Scientist: The target is a DUF4440 domain-containing protein.

Its sequence is: MNRKIWILILIINSTFGFTQTENKNLNSQLEEMKNFFLTGDFENYANYTYPKIIEMMGGKSNMIKVTKQGMTKMKNNGFTFTDLNFKNPSEFLKKENELQCTLTQIIVMETPRGKIESEYTLIGISSDEGQNWTFIDTSGKDKETMLKHFPNLHNEIIIKPKKQKLIE

The starting minibinder is: KKKKPSFLNPLLKFAFSLAFDEDDDEDDPDEIKEIKKDLRKVLKKVAKESAKDLGEEFLEAYGI

Here is the predicted structure of the unmutated complex.
């Protein structure tokens, strides 16, 4: 077995160990965020909101107030979020003191006319080497728009076009 | 002065994007078009009730 094959084996093993640890924290926190969202626990859901967004909304209290009012009005009119899922986490990018990644966020809304499924890119950011994550929902905005609002985002971040479809 | 982003409320952003996205495909099935129309009516009421907290630039960005 030559030296080049041995070096490749070492690199693969190191990558797997590092990725497994950070993916565990990310996946656990995404699941917590999903549960808080679906149960209407917006106080705890806000713990997963990227801090600049909270600041831009005039603070956590104001964000929670507007969200509760909006969700109640939607529910009273037959619009209820019934599912939230995440798939296809990207590799982690490092910029300054942040780890950054993207995921495909899939959300299902029940309406008086049926269920609609929507896909958006979600951005995850960690400032502590992958231990704690907060998220930026792109909501169908393109990369140029996101970089204007979040100039800290890595230039290689990939934001996919939104998708939507009727499901049963 | 400071710039108001179009996604001030992250929990409602996808609902607003779904309802008011100007780049929506004209080939949407009629049922999706009707869902979006109904959702726009509801979200306009939400925006009017929260206008102080959402800000004028947010409301203008979504045509409310």
């Amino acid at each position: 077995m030559n030296r080049k094959i041995w070096i490749l084996i070492l690199i693969i093993n190191s990558t797997f160990g590092f990725t497994q640890t950070e993916n565990k924290n990310l996946n656990s926190q995404l699941e917590e965020m999903k549960n808080f969202f679906l149960t209407g626990d917006f106080e705890n859901y806000a713990n997963y909101t990227y801090p600049k967004i909270i600041e831009m909304m005039g603070g956590k209290s104001n964000m929670i107030k507007v969200t509760k009012q909006g969700m109640t009005k939607m529910k009273n009119n037959g619009f209820t979020f019934t599912d939230l899922n995440f798939k296809n986490p990207s590799e982690f990018l490092k910029k300054e003191n942040e780890l950054q990644c993207t995921l495909t966020q899939i959300i299902v809304m029940e309406t008086p006319r049926g269920k609609i499924e929507s896909e958006y890119t979600l951005i995850g950011i960690s400032s502590d080497e992958g231990q704690n994550w907060t998220f930026i929902d792109t909501s169908g905005k393109d990369k140029e728009t996101m970089l204007k609002h979040f100039p800290n985002l890595h230039n290689e971040i990939i934001i996919k076009p939104k998708k939507q479809k009727l499901i049963e | 002065k400071k710039k108001k982003p179009s996604f001030l409320n992250p929990l409602l952003k996808f609902a607003f994007s779904l309802a008011f996205d100007e780049d929506d495909d004209e080939d949407d099935p009629d049922e999706i078009k009707e869902i979006k129309k109904d959702l726009r009516k509801v979200l306009k009421k939400v925006a009017k009730e929260s206008a102080k907290d959402l800000g004028e630039e947010f409301l203008e960005a979504y045509g409310i």

Colleague: All the structures and binding outcomes here are computed, and none has been measured.

Scientist: The first round makes Ser17→Tyr, Ile35→Gln and Asp53→Tyr in the binder. On the target, Ser17 hydrogen-bonds to Ser139 and Lys162, Ile35 rests against Thr111 and Arg113, and Asp53 pairs with Lys65. What happens?

Colleague: Predicted affinity decreases sharply, so the start remains the reference. The variant has no reliable modelled placement, leaving no contacts to explain the loss.

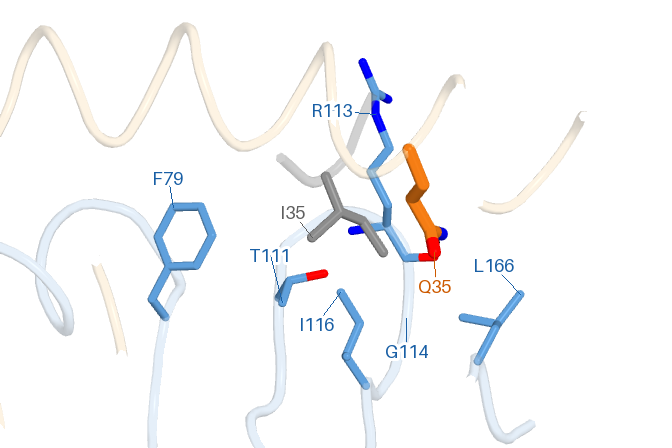
Ile35→Gln, with the old side chain gray, the new one orange, and target residues including Thr111 and Arg113 blue. Only one of the repeated predictions is pictured each time, with dashes for its possible hydrogen bonds; the discussion ignores those that don't recur across predictions.

Scientist: What about Leu8→Met and Pro10→Val? Leu8 touches target Met56, and Pro10 touches target Met57 and Met63.

Colleague: Predicted affinity is essentially unchanged, and neither edit is kept. The binder shifts, so Val10 reaches target Met56 while Met8 has no lasting partner. Gains and losses may cancel.

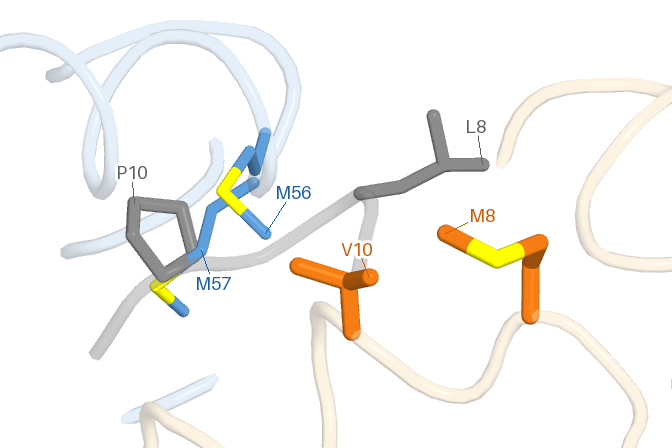
Pro10→Val and Leu8→Met near target Met56 and Met57, with the old binder laid onto the new pose.

Scientist: Next are Ser6→Phe and Leu11→Pro. Ser6 sits in a loop without a steady contact, while Leu11, in the first helix, meets target Phe37, Phe42, Tyr45 and Thr67.

Colleague: The calculation favors this pair, which becomes the reference. Phe6 reaches target Lys141, Met146, His149 and Phe150, and Pro11 keeps leucine's partners while adding target Met71. The extra nonpolar contact may help, and proline often suits a helix's first turn, but their contributions can't be separated.

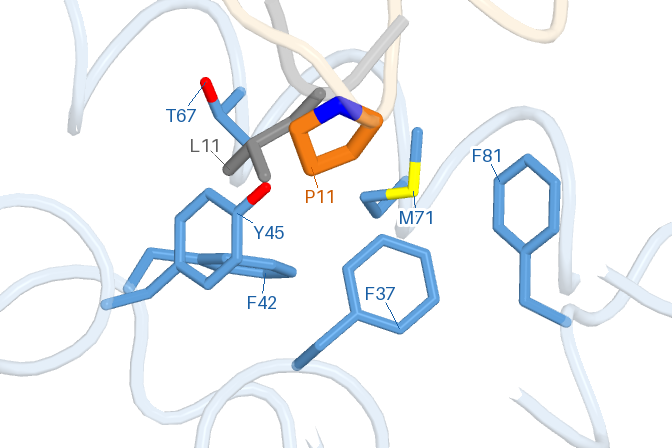
Leu11→Pro among target Phe37, Phe42, Tyr45, Thr67 and Met71.

Scientist: And Ala15→Ile with Asp21→Arg? Ala15 lies against target Met74, and Asp21 forms salt bridges with target Lys141 and Lys162.

Colleague: That is expected to be a weaker binder, so the reference stands. The pose moves, Ile15 meets target Thr67, and Arg21 puts a positive charge beside target Lys162. Repulsion and added bulk are both plausible causes.

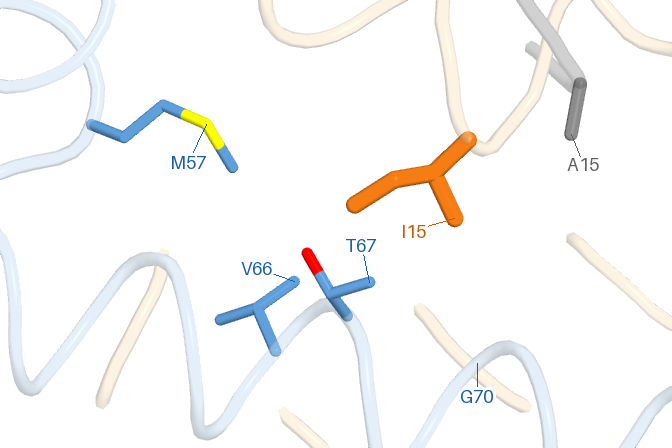
Ala15→Ile near target Val66, Thr67 and Gly70, with the old binder laid onto the new pose.

Scientist: Take Ser17→His, Ile32→Phe and Ile35→Gln. Ser17 now only grazes target Ser139 and Lys162. In the second helix, Ile32 contacts target Ile116, Lys165 and Leu166, and Ile35 contacts target Thr111 and Arg113.

Colleague: Predicted affinity decreases, and the edits are dropped. His17 settles against serine's neighbours, Phe32 meets target Ile116 and Gln164, and Gln35 hydrogen-bonds to target Thr111 and the Arg113 backbone. Binder Asp21 and Glu34 each lose a salt bridge, which may outweigh those gains.

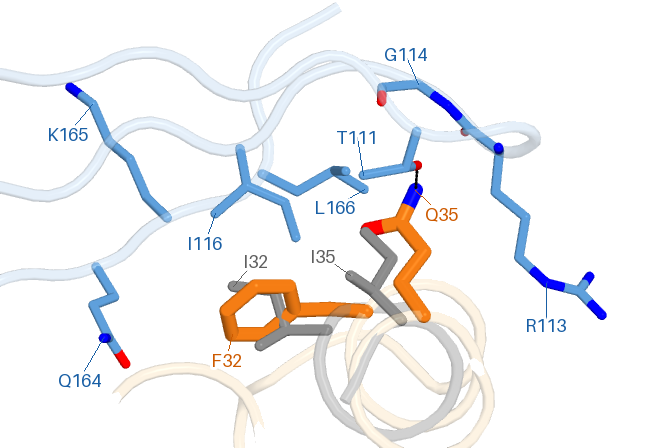
Ile35→Gln and Ile32→Phe beside target Thr111, Arg113, Ile116 and Gln164.

Scientist: How do Leu12→Trp and Val46→Ser fare? Leu12 lies along target Val66, Thr67, Gly70 and Met71, and Val46 along target Gly70 and Lys73.

Colleague: They are disfavored by the calculation and set aside. Trp12 retains only target Val66 and Gly70, and Ser46 only target Lys73. Both seem to fit this target helix less closely.

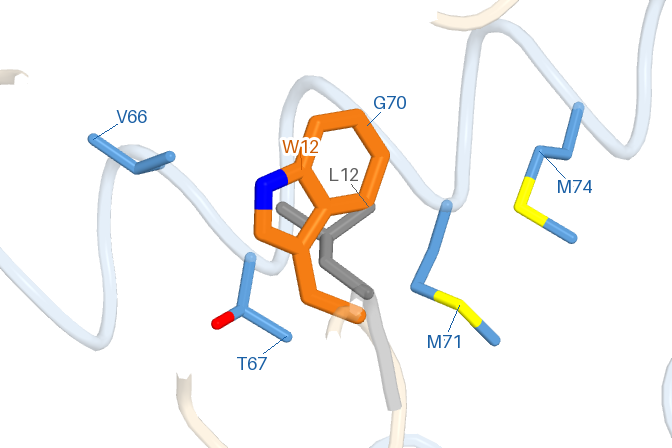
Leu12→Trp beside target Val66, Thr67, Gly70 and Met71.

Scientist: Now Lys13→Glu, Asp38→Leu and Leu54→Met. Lys13 touches target Ser139 and bonds to the Asp137 backbone. Asp38 touches target Phe79 and pairs with Arg113, while Leu54 meets target Val66.

Colleague: Predicted affinity increases, and all three enter the reference. Glu13 forms a salt bridge with target Lys141, Leu38 covers target Phe79 and Pro112, and Met54 adds target Met57. Better charge matching, extra nonpolar packing or both could be responsible.

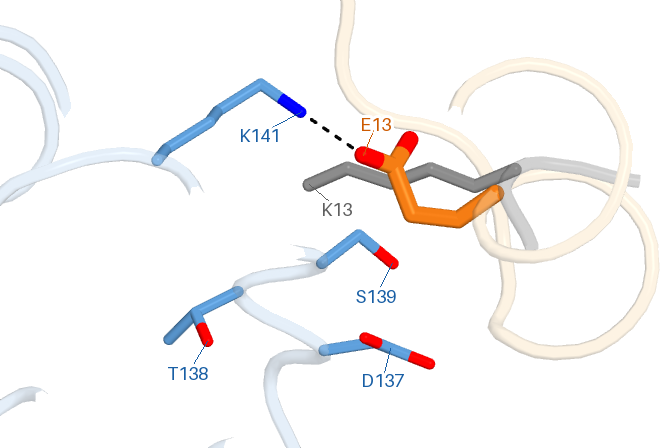
Lys13→Glu near target Asp137, Ser139 and Lys141.

Scientist: What of Asn9→Pro and Leu12→Phe? Asn9 hydrogen-bonds to target Thr67 and touches Met57 and Met63. Leu12 meets target Val66, Thr67 and Met71.

Colleague: A much weaker binder is expected, so neither stays. Pro9 keeps the methionine contacts but loses the hydrogen bond, while Phe12 spreads onto target Gly70 and Met74. The missing bond or a stiffer loop may cost more than the ring supplies.

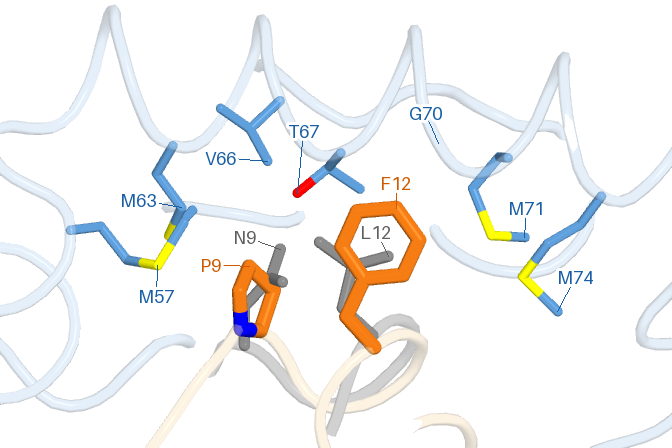
Leu12→Phe and Asn9→Pro with target Met57, Met63, Thr67 and Met71.

Scientist: This round combines Ile35→Glu, Glu49→Phe and Asp53→Ala. Ile35 touches target Thr111, Arg113 and Ile116, while Glu49 and Asp53 pair with target Lys73 and Lys65, respectively.

Colleague: The calculation strongly disfavors it, and the reference holds. Glu35 gains a salt bridge to target Arg113, but Phe49 meets target Gln69 and Ala53 makes little contact. Losing both lysine pairings, along with packing on target Ile116, probably hurts.

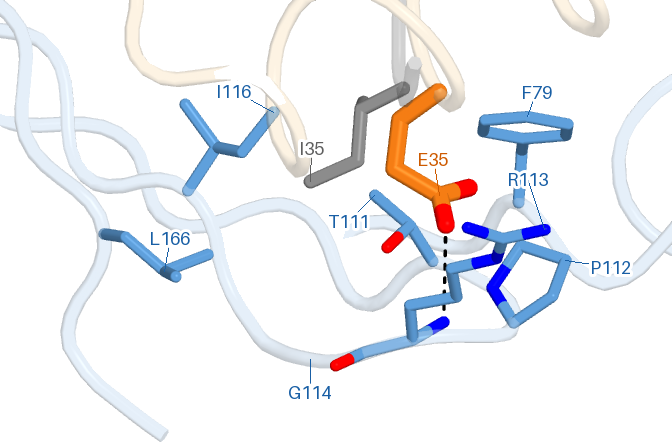
Ile35→Glu beside target Thr111, Arg113 and Ile116.

Scientist: Near the binder's amino terminus come Lys2→Leu, Pro5→Ile and Phe7→His. Lys2 has no steady partner, Pro5 touches target Thr145 and His149, and Phe7 meets target Met56, Lys141, Met146, His149 and Phe150.

Colleague: The calculation has no real preference, so the reference is retained. Leu2 stays free and Ile5 keeps target His149. His7 preserves much of the ring's packing and hydrogen-bonds to target His149 and the Asp137 backbone, suggesting that a polar ring is tolerated.

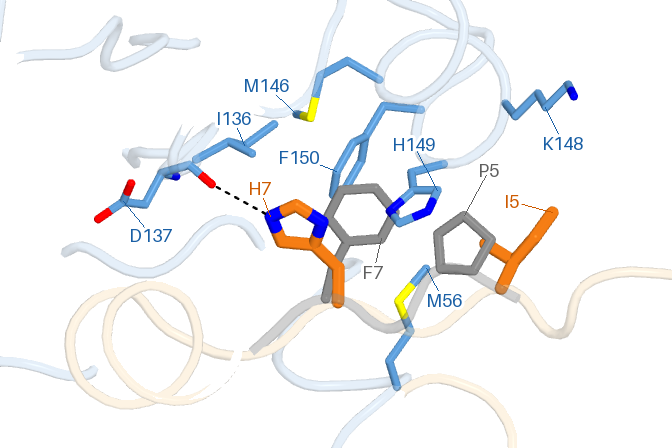
Phe7→His and Pro5→Ile near target Asp137, Met146, His149 and Phe150.

Scientist: Then Ile35→Lys, Lys36→Tyr and Leu39→Ser? Ile35 still sits against target Thr111, Arg113 and Ile116, Lys36 brushes target Gln164, and Leu39 rests on target Phe79.

Colleague: There is a large decrease in predicted affinity, and nothing carries forward. No dependable pose emerges, so repulsion from target Arg113 and lost packing on Phe79 are only guesses.

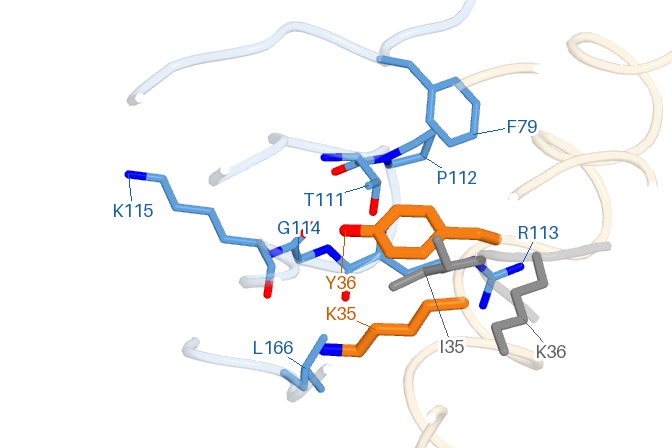
Ile35→Lys and Lys36→Tyr near target Phe79, Thr111 and Arg113, with the variant laid onto the earlier design's pose.

Scientist: Consider Leu43→Lys and Lys45→Ala. Leu43 contacts target Met74, while Lys45 just skims target Lys73.

Colleague: This pair is heavily disfavored by the calculation and left behind. Ala45 remains marginal, Lys43 finds no steady partner, and the binder shifts. Replacing a nonpolar contact with a charge looks the likelier cause, though that edit isn't isolated.

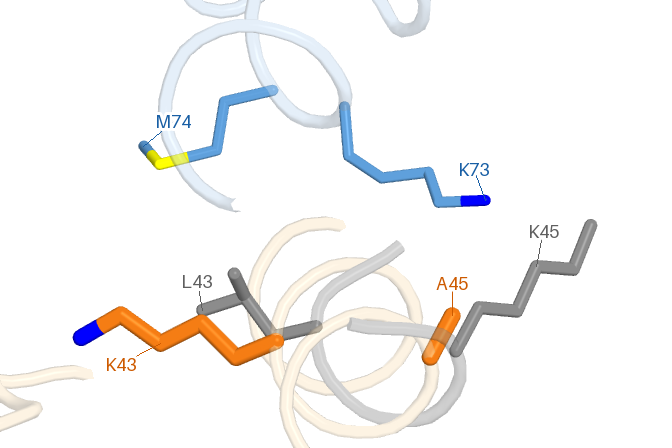
Leu43→Lys and Lys45→Ala beside target Lys73 and Met74.

Scientist: How about Ile35→His with Asp53→Tyr? Ile35 has target Thr111, Arg113 and Ile116 as partners. Asp53 pairs with target Lys65 and bonds through its backbone to target Asn62.

Colleague: Predicted affinity decreases, leaving the reference in place. His35 keeps those partners and hydrogen-bonds to target Thr111, but binder Leu18 and Ile32 lose touch with target Ile116. Tyr53 lies against target Asn62, Lys65 and Val66 without a salt bridge. Either loss could matter.

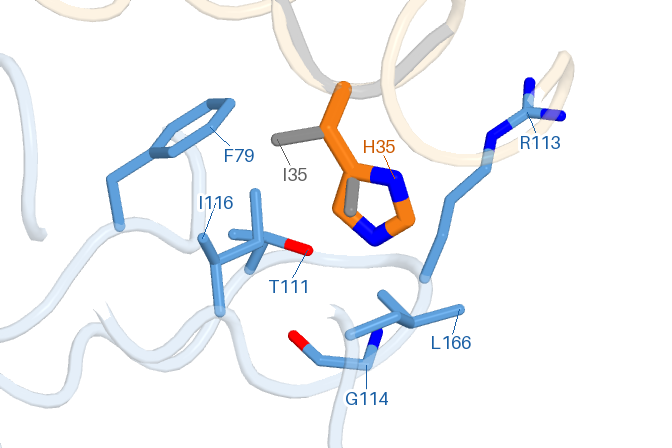
Ile35→His among target Phe79, Thr111, Arg113 and Ile116.

Scientist: Next come Phe14→Tyr and Met54→Leu. Phe14 sits against target Phe81, Ile107, Met109, Ser118 and Tyr120, all on strands, and Met54 touches target Met57 and Val66.

Colleague: This is expected to be a stronger binder and becomes the reference. Both positions keep their partners, and Tyr14 adds a hydrogen bond to target Ser118. Reaching a polar group within a nonpolar patch plausibly helps, although the return to Leu54 may contribute.

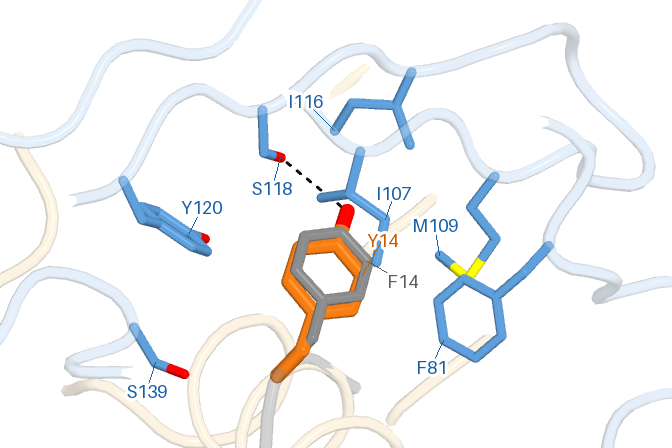
Phe14→Tyr among target Phe81, Ile107, Met109, Ser118 and Tyr120.

Scientist: And Asn9→Tyr with Val42→Lys? Asn9 bonds to target Thr67 beside Met57 and Met63, and Val42 touches target Lys73, Met74, Asn77 and Phe79.

Colleague: Predicted affinity decreases steeply, so both are discarded. Tyr9 packs widely and bonds to the backbone of target Phe42 and Ala46, but no longer to Thr67. Lys42 retains only target Asn77. The lost bond and lost valine packing are both suspects.

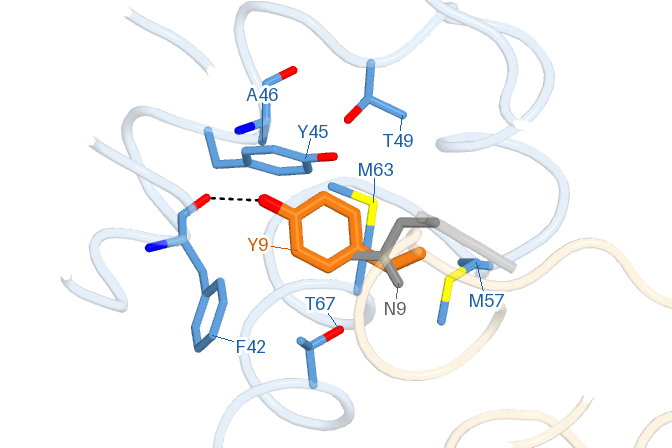
Asn9→Tyr among target Phe42, Tyr45, Ala46 and Thr67.

Scientist: What about Asn9→Phe, Leu12→Phe and Tyr14→Phe? Asn9 bonds to target Thr67, Leu12 touches target Val66, Thr67 and Met71, and Tyr14 bonds to target Ser118.

Colleague: The calculation disfavors them, and the reference stays. Phe9 adds contacts including target Phe42 and Tyr45, Phe12 trades target Thr67 for Gly70, and Phe14 loses target Met109 and Ser118. Both hydrogen bonds disappear, and extra bulk apparently doesn't compensate.

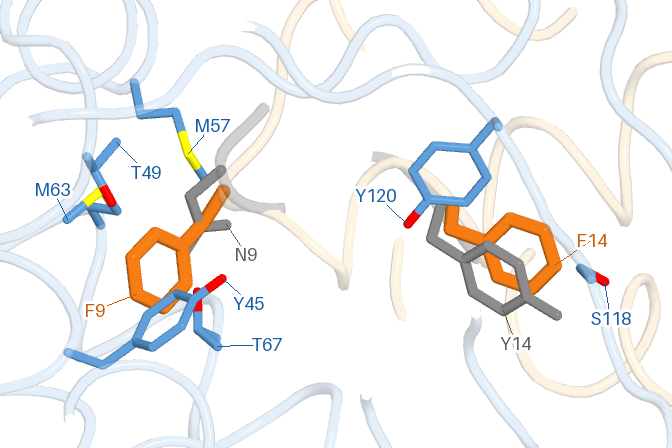
Tyr14→Phe and Asn9→Phe with target Tyr45, Thr67, Ser118 and Tyr120.

Scientist: Which design comes out best overall?

Colleague: The one carrying Ser6→Phe, Leu11→Pro, Lys13→Glu, Phe14→Tyr and Asp38→Leu, which is expected to be a much stronger binder than the start.

Its sequence is: KKKKPFFLNPPLEYAFSLAFDEDDDEDDPDEIKEIKKLLRKVLKKVAKESAKDLGEEFLEAYGI

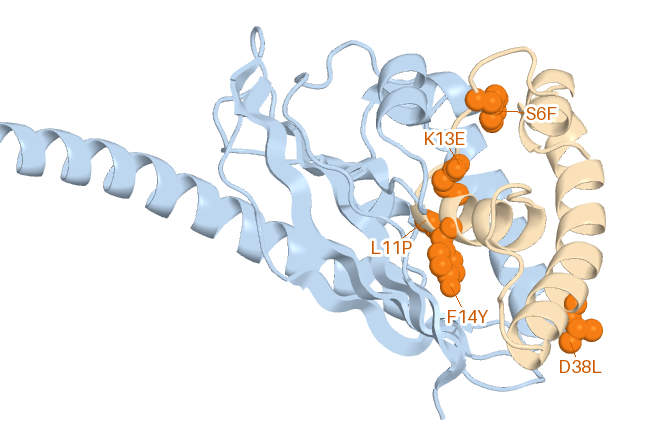
The whole final complex, with the target pale blue, the binder pale orange, and side chains that differ from the start as orange spheres.

Scientist: So what does this target want from a binder?

Colleague: The predictions favor fitted nonpolar packing with well-placed polar groups, though grouped edits make each assignment an inference. In the binder's opening loop and first helix, that means rings at 6 and 7, Pro11 against target Phe37 and Tyr45, and leucine at 12. Asn9 bonds to target Thr67, and Tyr14 to target Ser118.

Along the second helix, they favor aliphatic side chains at 35, 38, 39, 42, 43 and 46, covering the target surface from Thr111 across Phe79 to Met74 and Gly70. Acidic binder residues at 13, 21 and 53 complement target Lys141, Lys162 and Lys65.

The calculations disfavor variants that remove those salt bridges, put polar or charged residues on the aliphatic face, or place aromatic rings at binder positions 9 and 12, even when new contacts appear.